Nanobody design against an archaeal ArnR1-like protein

The target is an archaeal ArnR1-like winged helix-turn-helix domain-containing protein, or possibly one domain of it: MTRSKSPPPSKAAERLMEYLDIIKMAQDQRGKALWYDIYRRAGNQYQTDSMIQYLQDNGLIGGNKEEGYHMTEKGHTWHDILKKHRDLVGVLTRELSGDRRKEW

The starting binder is a nanobody (VHH): EVQLVESGGGLVRAGGSLRLSCAASLRSSTLSIRGMGWFRQDPGKEREFVAAIIWSGGSTSYPDSVKGRFTISKDNARNAVYLQMNNLKPEDTAVYYCAVDASDGDPPFEFNYWGQGTQVTVSS

A model of the two together, with the target as the first chain:
Amino acid sequence: MTRSKSPPPSKAAERLMEYLDIIKMAQDQRGKALWYDIYRRAGNQYQTDSMIQYLQDNGLIGGNKEEGYHMTEKGHTWHDILKKHRDLVGVLTRELSGDRRKEW
Amino acid sequence: EVQLVESGGGLVRAGGSLRLSCAASLRSSTLSIRGMGWFRQDPGKEREFVAAIIWSGGSTSYPDSVKGRFTISKDNARNAVYLQMNNLKPEDTAVYYCAVDASDGDPPFEFNYWGQGTQVTVSS
Repeated sequence: MTRSKSPPPSKAAERLMEYLDIIKMAQDQRGKALWYDIYRRAGNQYQTDSMIQYLQDNGLIGGNKEEGYHMTEKGHTWHDILKKHRDLVGVLTRELSGDRRKEW
Repeated sequence: EVQLVESGGGLVRAGGSLRLSCAASLRSSTLSIRGMGWFRQDPGKEREFVAAIIWSGGSTSYPDSVKGRFTISKDNARNAVYLQMNNLKPEDTAVYYCAVDASDGDPPFEFNYWGQGTQVTVSS
């Protein structure tokens, strides 16, 4: 079974939010995320470099490997939107399902 | 949705060289290649990462076991990657698989299509 088409909006949004979370968690006191600190959270070099390239191409982060990366204003805005989307979907799913035995 | 055709495997003496090739055929106009790579596997063992290249920026990665001996490169026009393997050792004997990360632009970034593999055998 091929999955060549876009994933459901909630899955794609969840992945993008995870990437932005990784950047935010890797930031130091200056607001800079060093490549190594991103790598430690992403798990491998291909994923790290691919994630960084994707976020840079979309204007969500700036900087470079030598000085560190930071979220742009657009990055912060998208991160906030994605968090609100995840929260809303979670609430709606629980309310609409009618099954509350699995609180988690 | 994606077909991968590997070539270039074979038998070579230790210290020798081989060049593997892999071409990707994208069936859908909405798919694009985000990266390609090479993995290898001995029977009964887990698949081992060998090399990868990011399509957009050209960044490459290798494990320590092959760094300095293997070089991955790409040809954008042909949707192809190559693995130049130099100073081959008996430990490099394995089936080598081409893999591609192809998508319509959305995450995640993972290799989701695989070739059938080509045998590389390095004799003492």

The site comprises the target's helical residues A12, R15, L16, Y19, Q45, Y46, Q47, D49, S50, M51, Q53 and Y54, together with loop residues K5, S6 and P7. Numbering is sequential along each chain and follows no antibody scheme. All structures and outcomes here are computed, with effects on binding inferred from scored models of the complex and never measured.

Each candidate makes substitutions in the current lead and is compared with it. The first lead is the starting nanobody, which cannot be placed reliably on the target.

Candidate 1. P107Y and F111L, both in CDR3, leave the score about level. Neither version of the nanobody has a dependable binding mode, so the comparison says little about either position. The starting design remains the current lead.

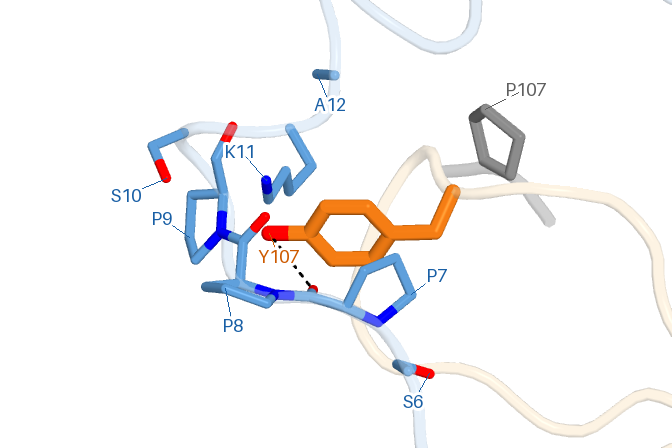
P107Y near target residues S6 to A12, with the old side chain gray, the new one orange and target residues blue. Only one of the repeated predictions is pictured each time, with dashes for its possible hydrogen bonds; the text goes by what most predictions agree on, which may be fewer bonds.

Candidate 2. S61Y, in CDR2, is superior by the score and is carried forward. A credible complex now appears, in which Y61 lies against target Q45, Y46 and D49 and hydrogen-bonds to D49. Tyrosine probably suits this patch because it combines a broad ring with a hydroxyl that reaches farther than serine's.

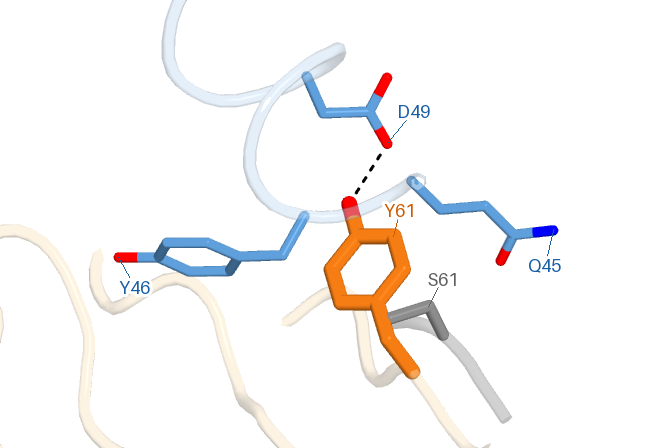
S61Y beside target Q45, Y46 and D49.

Candidate 3. Y61R, at the same position, is far inferior by the score, and the complex becomes uncertain again. Arginine could in principle pair with target D49, but a flexible, charged chain appears to be no replacement for the tyrosine ring. Y61 stays.

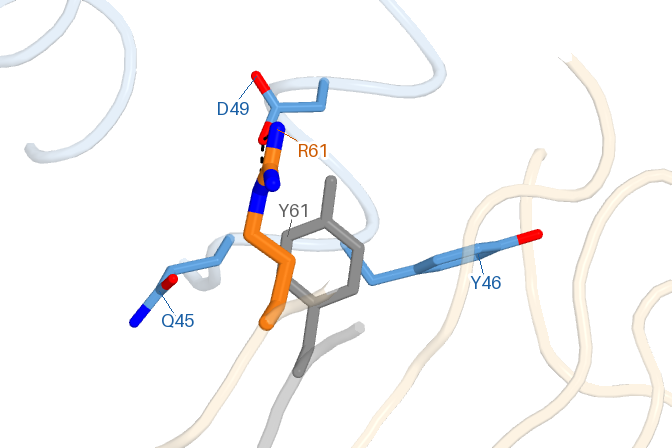
Y61R beside target Q45, Y46 and D49.

Candidate 4. With D101G in CDR3, the design is inferior by the score. D101 hydrogen-bonds to target Y46, whereas glycine makes no consistent contact. Binder E110 gains packing against target Q47, which apparently does not make up for the missing bond or a looser loop. D101 is retained.

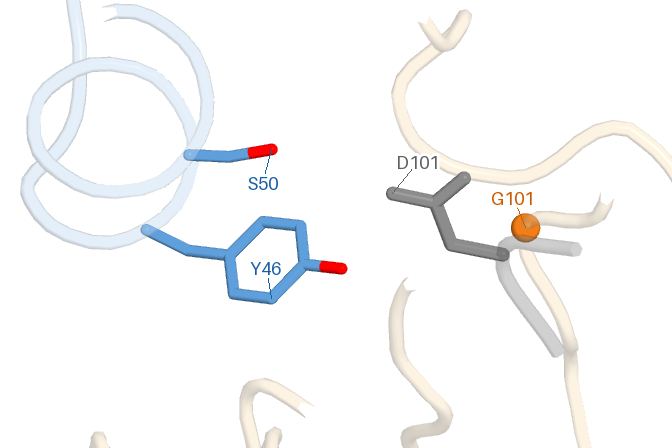
D101G with target Y46 and S50.

Candidate 5. F109S, in CDR3, is superior by the score and joins the current lead. Phenylalanine contacts target R15, Y19, S50, M51 and Y54, with a backbone hydrogen bond to Q47. Serine keeps only the R15 contact, while binder D106 newly meets target P7. Losing so much contact does not readily explain a gain, though the smaller residue may let the loop settle more comfortably.

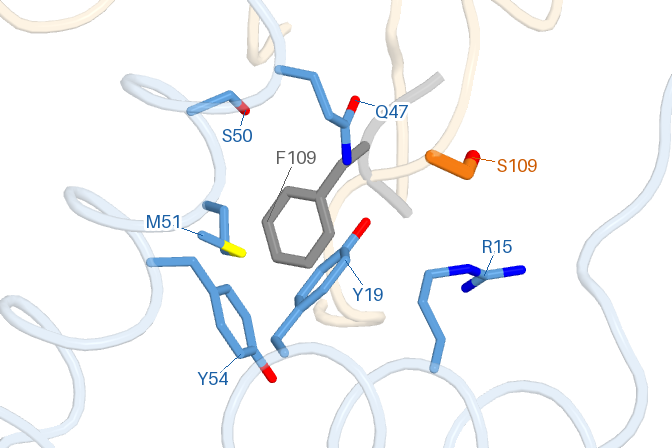
F109S among target R15, Y19, Q47, S50, M51 and Y54.

Candidate 6. The CDR3 pair G105A and Y113W is inferior by the score and is dropped. Position 105 keeps its backbone hydrogen bond to target Y54. Y113 rests against target S4 and hydrogen-bonds to its backbone, whereas tryptophan, which has no hydroxyl, lies against target K5. Binder D106 also loses target P7. Either substitution could be responsible.

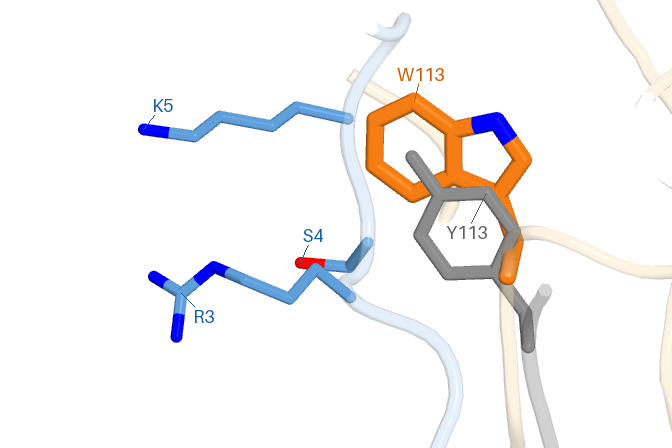
Y113W near target R3, S4 and K5.

Candidate 7. Together, D104N and N112Q in CDR3 are superior by the score, and both are kept. Position 104 loses a marginal contact with target S6, and position 112 still only grazes target S4. Elsewhere, binder D101 adds packing against target Y46, and binder D106 leaves target P7. Removing a charge or adjusting the loop may help, but the two substitutions cannot be credited separately.

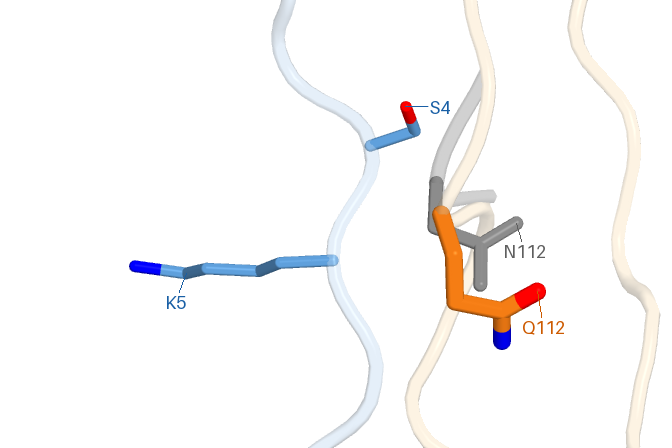
N112Q near target S4 and K5.

Candidate 8. A52I and S56H, in CDR2, give a design that is inferior by the score. Isoleucine touches target Y46 as alanine does, but histidine loses the hydrogen bond from S56 to target Q53. That loss is a plausible cause, although extra bulk at position 52 could also matter. Neither is kept.

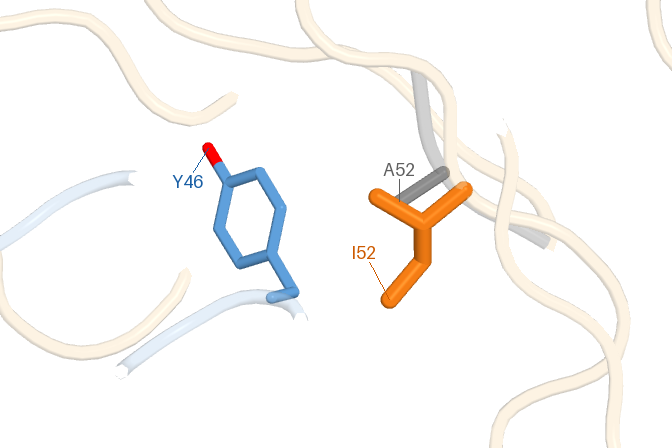
A52I beside target Y46.

Candidate 9. G105Y, in CDR3, is inferior by the score and is set aside. The backbone hydrogen bond to target Y54 survives, but the ring finds no partner, and binder D101 loses its packing against target Y46. Glycine may allow a loop shape that a side chain disturbs.

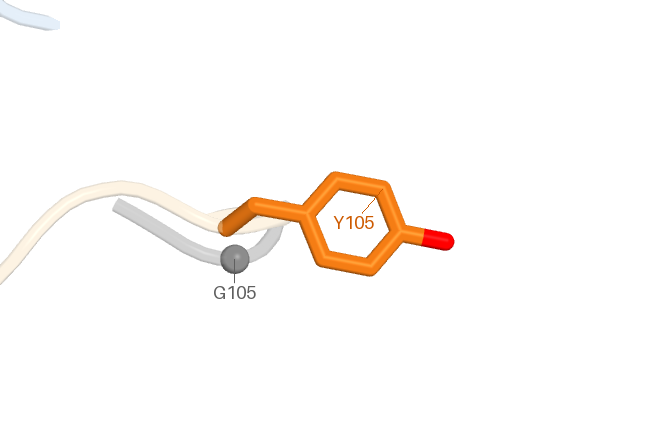
G105Y, with no target residue close enough to be drawn.

Candidate 10. P107N, also in CDR3, is far inferior by the score. Proline nestles among target A12, R15, L16, Y19 and Y54, and with asparagine the nanobody can no longer be placed reliably. A polar, more flexible residue probably sacrifices both nonpolar packing and loop rigidity. P107 stays.

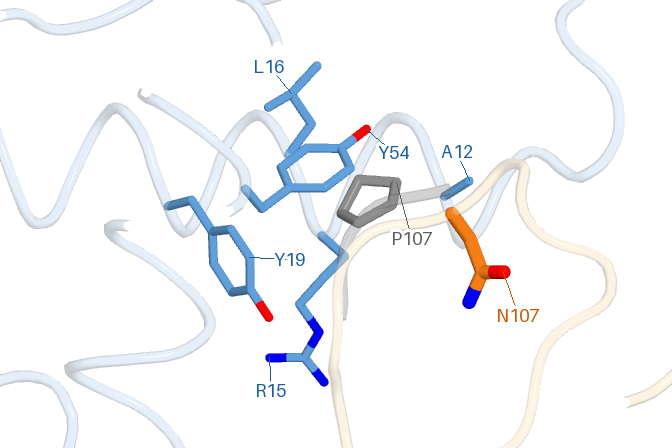
P107N among target A12, R15, L16, Y19 and Y54.

Candidate 11. The CDR2 substitution I54L is superior by the score and enters the current lead. Leucine preserves the contacts with target Y46 and D49 and adds S50. The two side chains are the same size, so branching farther from the backbone probably gives a better fit to this helix.

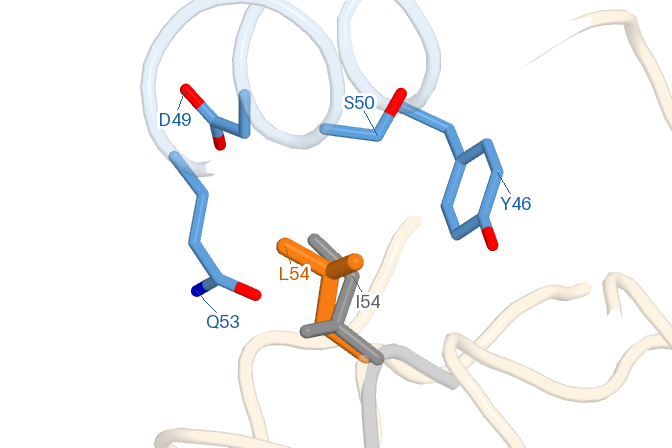
I54L beside target Y46, D49, S50 and Q53.

Candidate 12. Combining Y61H in CDR2 with F111R in CDR3 makes the design far inferior by the score, and both are discarded. In the current lead, Y61 and F111 both lean on target Y46, and Y61 also engages target Q45 and D49. The candidate has no trustworthy placement. More polar residues may disrupt this aromatic cluster, but their separate effects are unknown.

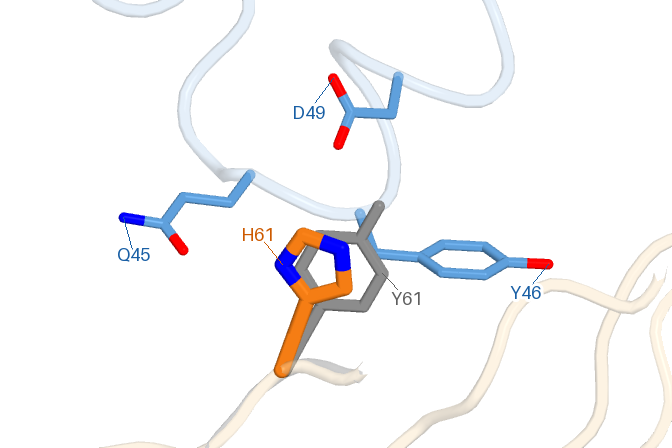
Y61H laid onto the earlier design's pose, with target Q45, Y46 and D49.

Candidate 13. G105Y, now in a lead containing L54, is again inferior by the score. The backbone hydrogen bond to target Y54 persists, and this time no other contact is lost. The contacts do not explain the result, which fits a conformational preference for glycine. G105 stays.

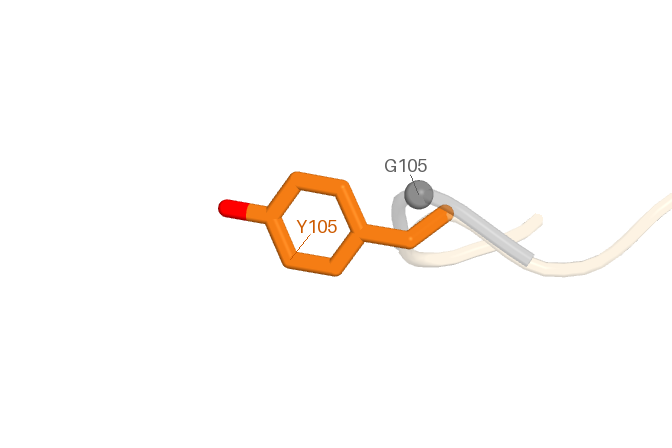
G105Y, with no target residue within drawing distance.

Candidate 14. Y61T in CDR2 with G105R in CDR3 is far inferior by the score and is not adopted. Threonine still touches target Q45 and bonds to the backbone of target Y46, but gives up tyrosine's packing against Y46 and D49 and its bond to D49. Binder S59 picks up a hydrogen bond to target D49, and R105 keeps the backbone bond to target Y54. Losing the ring and losing glycine may both contribute.

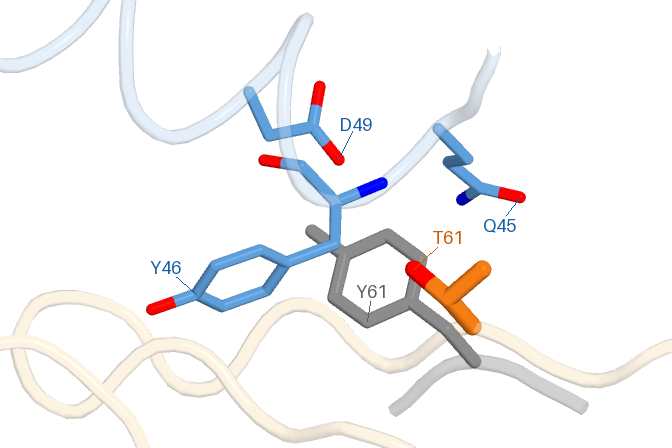
Y61T beside target Q45, Y46 and D49.

Candidate 15. F111Y, in CDR3, is roughly equivalent by the score, so the current lead is unchanged. Either ring sits against target Y46. The added hydroxyl forms no hydrogen bond with the target and seems simply to be tolerated.

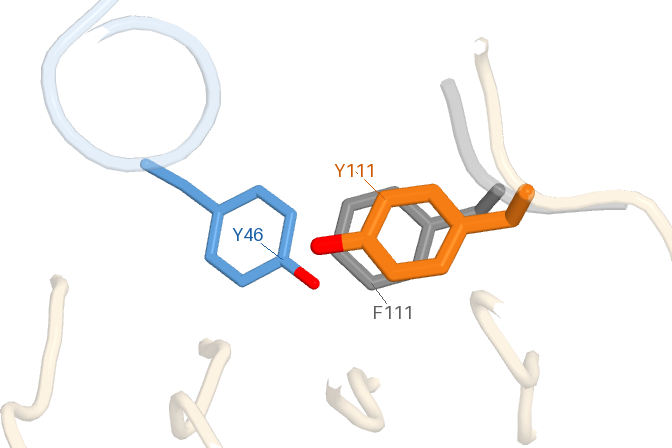
F111Y beside target Y46.

Candidate 16. With D101R in CDR3, the candidate is far inferior by the score. Aspartate both touches and hydrogen-bonds to target Y46, while arginine leaves no convincing complex. Its greater length, its opposite charge or both probably conflict with this position. D101 is retained.

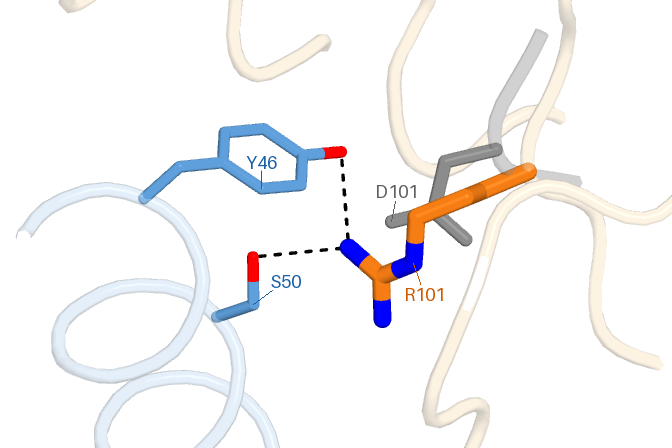
D101R with target Y46 and S50.

Candidate 17. P108F and S109F, neighbors in CDR3, are together inferior by the score and are not kept. P108 lies against target Y19, S50 and Y54, with a backbone hydrogen bond to Y19, whereas F108 turns toward target P7, K11, A12 and R15. F109 leaves target R15 for Y19, S50, M51 and Y54, with a backbone bond to Q47. Binder D106 gains target P7, binder P107 gains a backbone bond to target Y19 but loses L16, and binder L54 loses target S50. The two rings appear to shift the loop into a less favorable fit despite the added contacts.

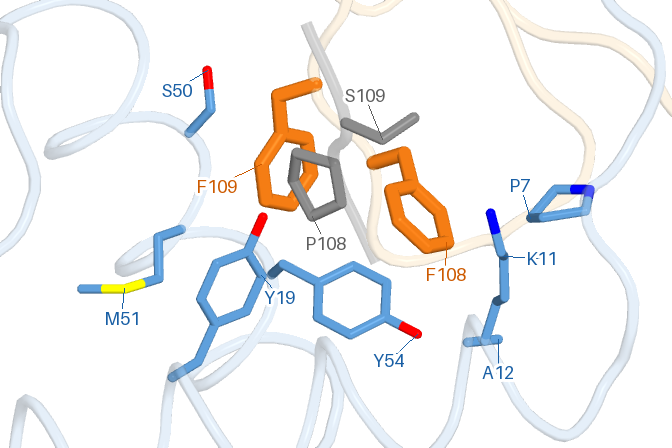
P108F and S109F among target P7, K11, A12, Y19, S50, M51 and Y54.

The best design overall is candidate 11, which carries I54L, S61Y, D104N, F109S and N112Q. It is far superior to the starting nanobody by the score, and its interface is predicted with moderate confidence.

Final sequence: EVQLVESGGGLVRAGGSLRLSCAASLRSSTLSIRGMGWFRQDPGKEREFVAAILWSGGSTYYPDSVKGRFTISKDNARNAVYLQMNNLKPEDTAVYYCAVDASNGDPPSEFQYWGQGTQVTVSS

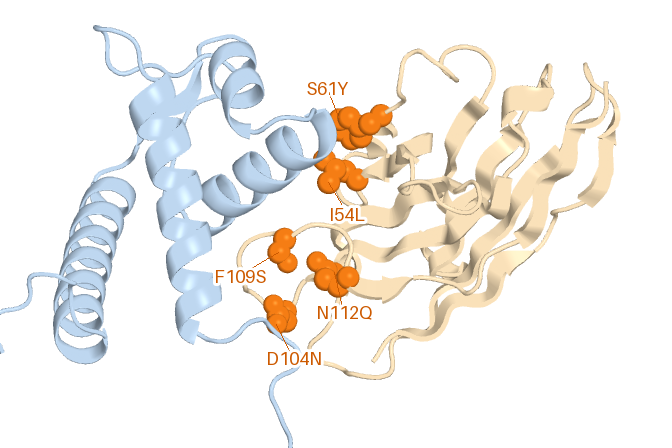
The final complex, with the target pale blue, the binder pale orange and side chains that differ from the start as orange spheres.

The predictions favor a binder that covers two neighboring patches. The first centers on target Y46 and D49. Here they favor tyrosine at binder position 61, for both packing and a hydrogen bond, along with leucine over isoleucine at 54 and aspartate at 101. Phenylalanine and tyrosine serve about equally at 111, and binder A52 completes the group around target Y46.

The second patch, formed by target A12, R15, L16, Y19 and Y54, is predicted to suit a compact CDR3 segment. Glycine at 105 supplies a backbone hydrogen bond, prolines at 107 and 108 provide most of the packing, and serine is preferred to phenylalanine at 109. At the edges, binder D106 meets target A12, and framework E1 forms a salt bridge with target K5, though neither binder position has been varied. Binder N104 and Q112 are supported only as a pair.

The predictions argue against arginine at 61 or 101, glycine at 101, bulk at 105, asparagine at 107 and paired phenylalanines at 108 and 109. Along this stretch of CDR3, they favor small or ring-constrained residues even where larger ones would touch more of the target.